Researcher: Which surface does this minibinder cover on its target, the bacterial small ribosomal subunit protein uS9?

Target sequence: MVEKKQSKRNDYLAATGRRKKSVAQVRFWLKKEAKEIEVNGKKLTSYFPNFEFQEIVKDPLKKVGKEKEFAITIKVKGGGKHGQAEAIRLGVARALVILEKDLKRSLKKAGFLTRDSRRKERKKPGLKGARRAPQWSKR

Starting binder, 63 residues: GMEELGEYLMEIAKYLSVDELIEIAFEYAKESDEEFYVTYNGYTNIISIYPDDDAIYEIPVKQ

Modeller: It covers the edge and face of a beta sheet, along with nearby helix and loop residues, many of them basic. The binder's first strand pairs with the sheet's edge, and its second helix lies across the face. All the structures and outcomes we discuss are computed predictions, not measurements.

Researcher: Take each variant against its parent, the best design so far. What does E35F do, in the loop before the binder's first strand?

Modeller: Predicted binding is unchanged. Glutamate forms a salt bridge with target R122, while phenylalanine rests against R119, R122 and P125. The pose shifts, and binder D53 meets target K104. The new packing may offset the lost charge pair.

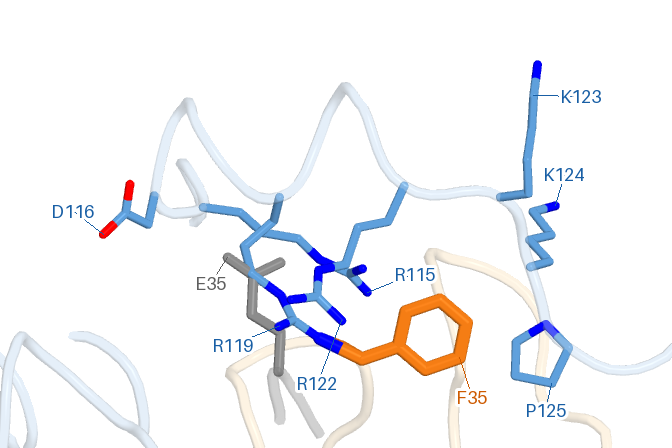
E35F with target R119, R122 and P125 among its neighbours; close-ups show the old side chain gray, the new one orange and target residues blue. The close-ups each come from a single predicted structure, whose polar contacts are dashed; the discussion ignores those that don't recur across predictions.

Researcher: And Y40T, in the first strand?

Modeller: It is predicted to weaken binding. Tyrosine lies against target N10 and Y12 while its backbone pairs with A14. With threonine, the binder cannot be placed reliably, so lost nonpolar packing is only a possible cause.

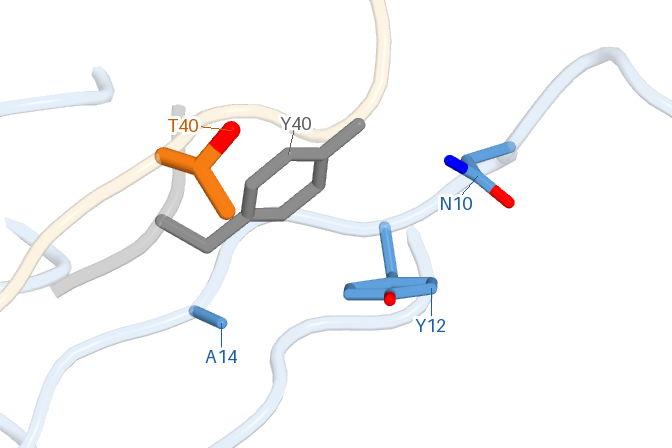
Y40T with target N10, Y12 and A14.

Researcher: What about T39W next door?

Modeller: That variant is less likely to bind, by the model. Threonine fits against target A15 and I98. No dependable structure emerges with tryptophan, which may be too bulky for this spot beside the paired strands.

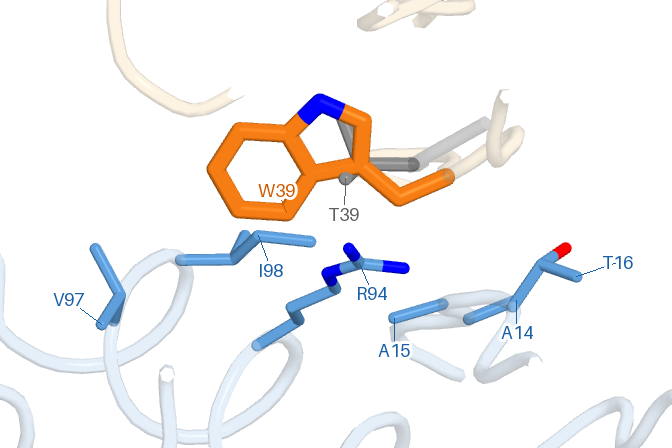
T39W amid target residues including A15, R94 and I98.

Researcher: How does F26T fare, in the second helix?

Modeller: Predicted binding stays about the same. The ring covers target V23, A24, Q25 and K77. In a shifted pose, threonine touches target T16 and hydrogen-bonds to Q25, perhaps compensating for its smaller surface.

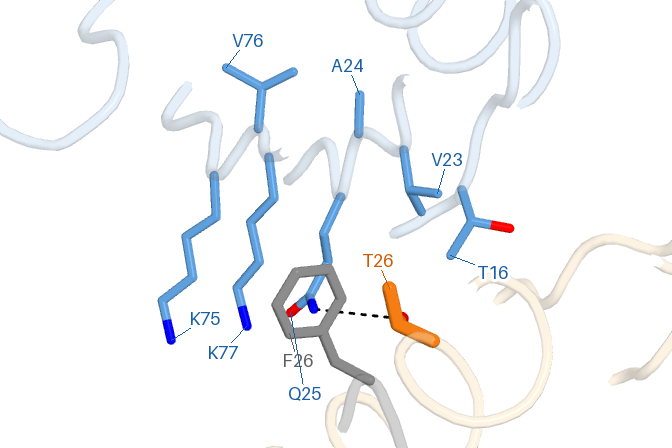
F26T with target T16, V23, Q25 and K77.

Researcher: What happens with K14M/I22E/E35A, spanning both helices and the loop?

Modeller: The modelled interface deteriorates. In the parent, K14 has no steady target contact, I22 meets target Q25, and E35 pairs with target R122. The variant's placement is uncertain. A charge at the nonpolar position 22 could be costly, but no single substitution can be blamed.

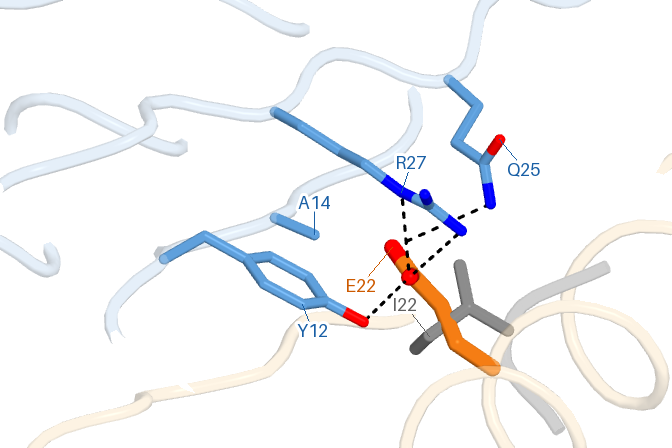
I22E with target Y12, A14, Q25 and R27.

Researcher: And I22A alone?

Modeller: There is no real predicted change. Isoleucine has packing and a backbone hydrogen bond with target Q25, whereas alanine only grazes target Y12. As the pose shifts, binder F26 leaves target V23, A24 and K77 for A14, so the helix seems able to resettle.

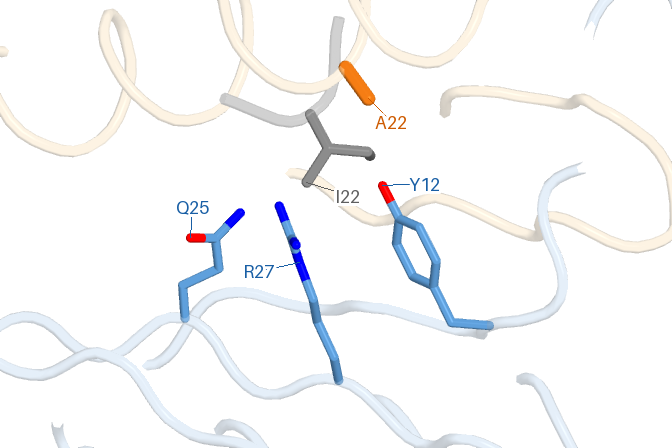
I22A with target Y12, Q25 and R27.

Researcher: What does N41I do, in the first strand?

Modeller: Predicted binding is reduced. Asparagine sits against target L13 and I98. Those nonpolar neighbours might seem to suit isoleucine, but the variant has no reliable pose, and the contacts do not explain the loss.

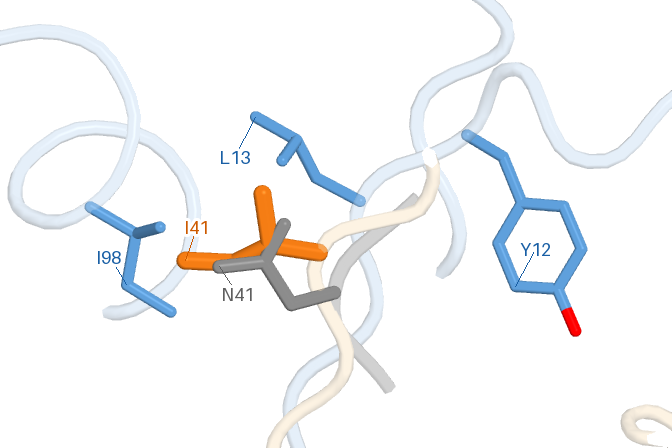
N41I with target Y12, L13 and I98.

Researcher: What about E35G in the loop?

Modeller: It is about as likely to bind as the parent, by the model. The salt bridge to target R122 disappears, the pose moves, and glycine just brushes target R18. That bridge appears dispensable.

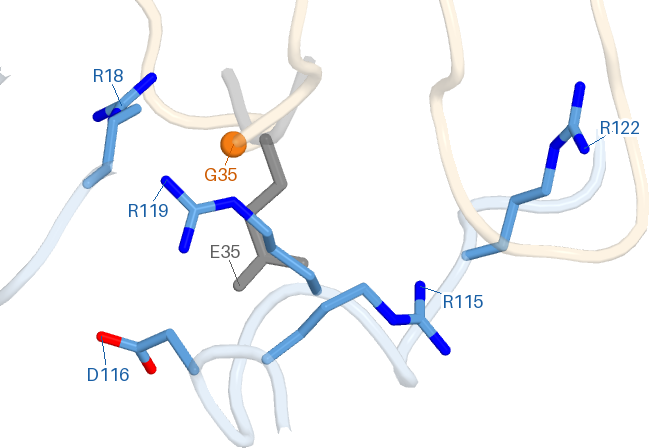
E35G with target R18, R115 and R122.

Researcher: And I22L in the second helix?

Modeller: This is a predicted gain, and the variant becomes the parent. Where isoleucine contacts target Q25, leucine settles against target Y12. The two are the same size, but leucine branches farther from the backbone, which may fit the aromatic ring better.

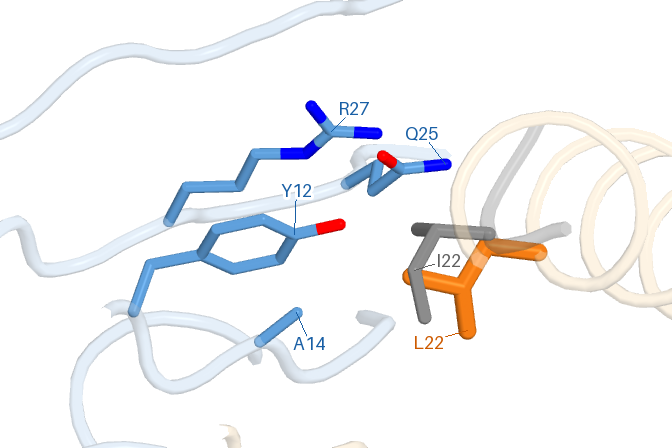
I22L with target Y12, A14, Q25 and R27.

Researcher: On that parent, what does the loop substitution E34D do?

Modeller: Predicted binding holds level, so it is not kept. A backbone hydrogen bond to target R18 gives way to a salt bridge with the same arginine, apparently an even trade.

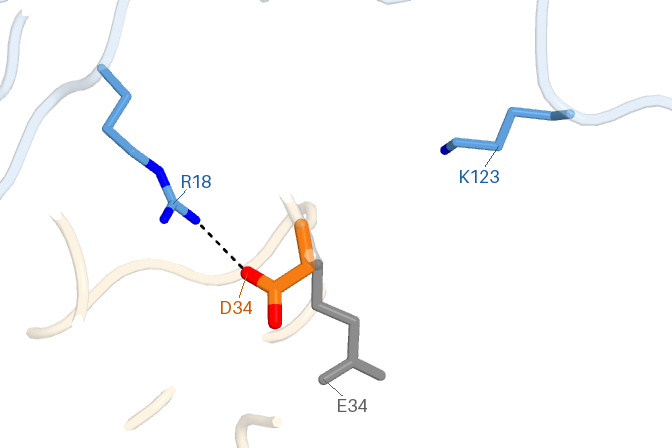
E34D with target R18 and K123.

Researcher: How about V18Y, early in the second helix?

Modeller: It brings a large predicted loss. Valine makes only glancing contact with target N10 and Y12, and the tyrosine variant cannot be positioned with confidence. The ring may crowd the interface or disturb the binder's own fold.

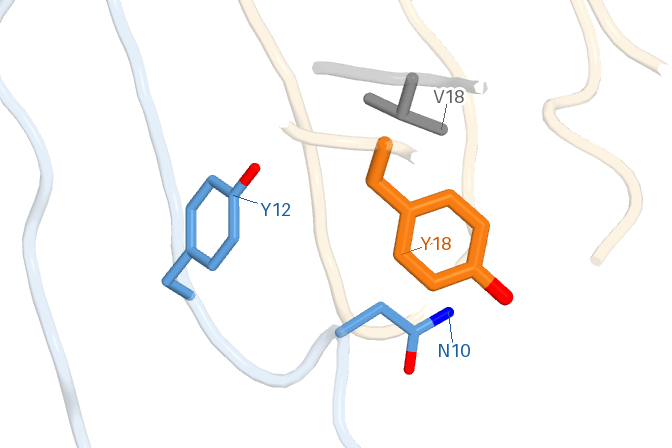
V18Y with target N10 and Y12.

Researcher: And A29L, toward that helix's other end?

Modeller: The modelled interface improves greatly, and A29L is carried forward with I22L. Leucine keeps alanine's backbone hydrogen bond to target R18 and adds packing against T16, plausibly filling space over the sheet. Binder L22 gains a backbone hydrogen bond to target Q25, and binder F26 reaches target V76. Meanwhile binder E35 loses the salt bridge it has with target R115 in the parent, and binder N41 leaves target L13.

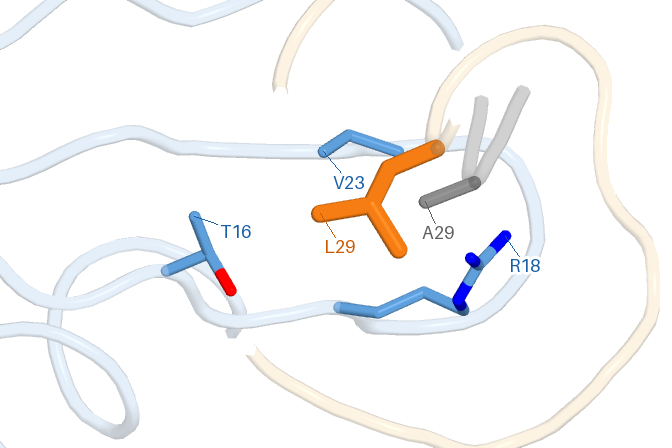
A29L with target T16, R18 and V23.

Researcher: What does Y40F do in the strand?

Modeller: It leaves predicted binding unchanged. Phenylalanine preserves both the contacts with target N10 and Y12 and the backbone pairing with A14, so the tyrosine hydroxyl seems unnecessary.

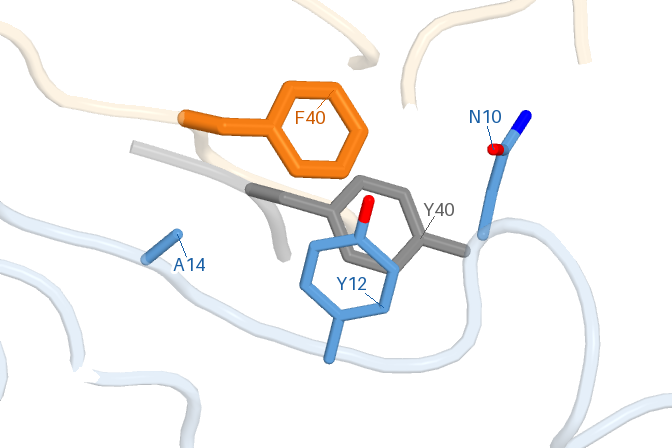
Y40F with target N10, Y12 and A14.

Researcher: And E35D in the loop?

Modeller: Neither gain nor loss is predicted. In this parent, glutamate merely skims target R18 and R115. Aspartate does likewise and also brushes K120. The position seems to contribute little.

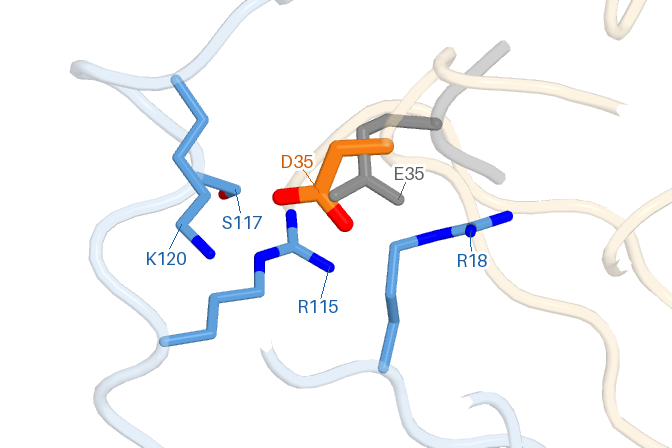
E35D with target R18, R115, S117 and K120.

Researcher: What about Y40V?

Modeller: The variant comes out level with the parent in the model, and Y40 stays. Valine retains target Y12 and the A14 pairing, though not N10. In the shifted pose, binder E23 gains bonds to target Q25 and R27, and binder L22 trades its hydrogen bond to Q25 for packing. Binder F26 and D53 lose target V76 and K104, respectively. Valine resembles threonine in shape, suggesting that nonpolar character matters more than a ring, although those two variants have different parents.

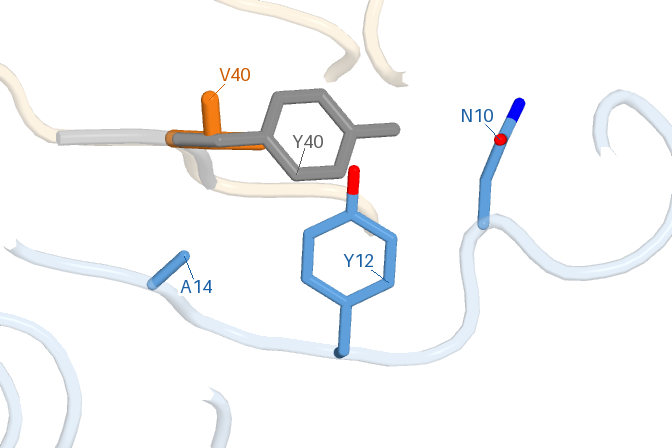
Y40V with target N10, Y12 and A14.

Researcher: How does D33A fare, in the loop after the second helix?

Modeller: It is predicted to weaken binding. Aspartate has no steady target contact here, and alanine lightly touches target R18 in a shifted pose. The contacts leave this unexplained, though aspartate might shape the loop or complement the target's positive charge.

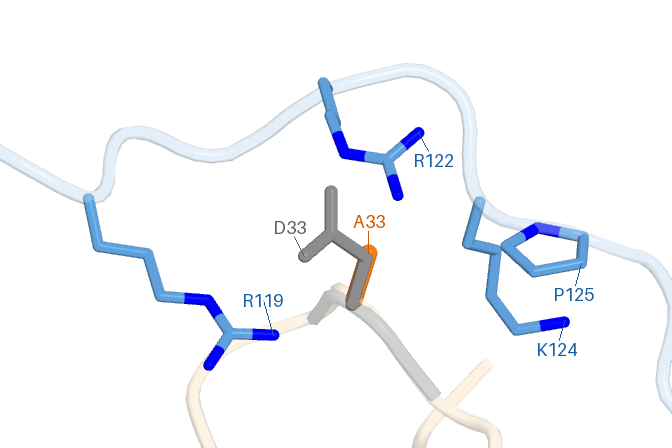
D33A, with the old binder laid onto the new pose, near target R119, R122, K124 and P125.

Researcher: And K30V/S32H/P51E, in the second helix, the loop and the second strand?

Modeller: Predicted binding is improved, and all three pass into the parent. Valine keeps lysine's contacts with target V23 and K77 without putting a positive charge beside K77. Histidine retains serine's backbone hydrogen bond to target R18, while glutamate loses proline's to target R115. The pose shifts, binder D33 and E35 form salt bridges with target R18 and R115, respectively, and binder Y40 leaves target N10. Relief of repulsion is plausible, but no variant separates the three substitutions.

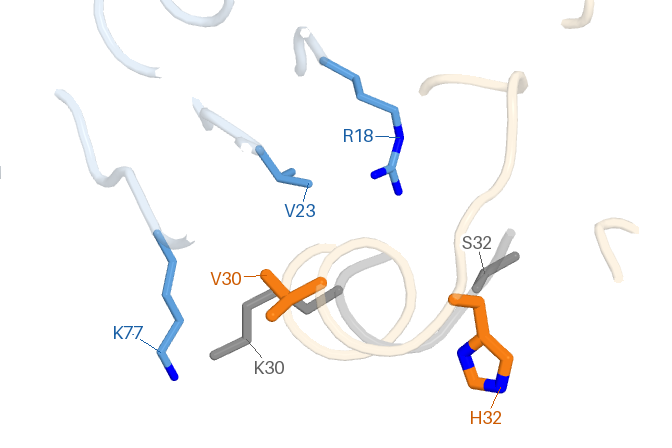
K30V and S32H with target R18, V23 and K77.

Researcher: What about E11Q/D33E/E34N, in the first helix and the loop?

Modeller: Predicted binding is essentially the same. Position 11 has no steady target contact either way. Binder E33 only grazes target R18 where D33 forms a salt bridge, and N34 preserves the backbone hydrogen bond to that arginine. With the pose shifted, binder E7 and Y57 reach target R131, possibly making up the difference.

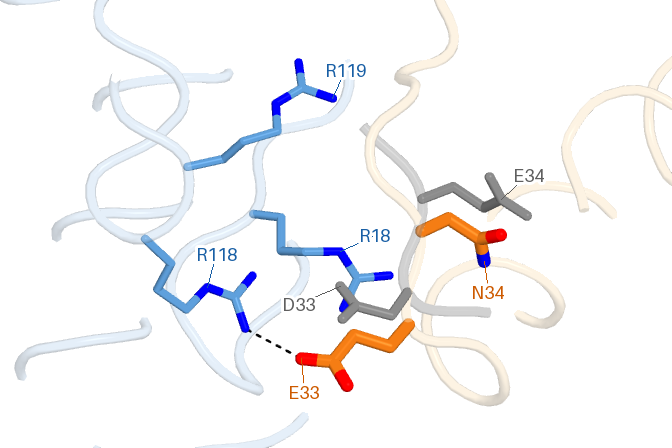
D33E and E34N with target R18, R118 and R119.

Researcher: Which design is best overall?

Modeller: The one carrying I22L/A29L/K30V/S32H/P51E. By the model, it is far more likely to bind than the start, and its interface is confidently predicted.

Final sequence: GMEELGEYLMEIAKYLSVDELLEIAFEYLVEHDEEFYVTYNGYTNIISIYEDDDAIYEIPVKQ

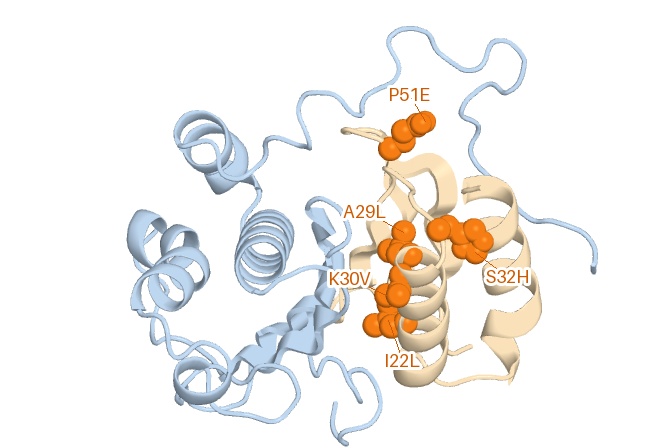
The whole final complex, with the target pale blue, the binder pale orange and side chains that differ from the start as orange spheres.

Researcher: So what does this target want from a binder?

Modeller: The predictions favor a strand whose backbone at binder positions 38, 40 and 42 pairs with target T16, A14 and Y12. Along it, they favor a nonpolar or aromatic side chain at 40, and the modest T39 and N41 against target I98.

On the helix, they favor leucines at 22 and 29, against target Y12 and T16. Binder F26 covers the sheet, although threonine is tolerated in the starting design, and an uncharged residue at 30 may suit target K77. Binder backbone groups at 29, 32 and 34 hold target R18, while the acidic E23, D33, D52 and D53 meet the target's basic side chains. Position 35 accepts varied chemistry.

The predictions argue against large aromatics at binder positions 18 and 39, isoleucine at 41, threonine at 40 and alanine at 33.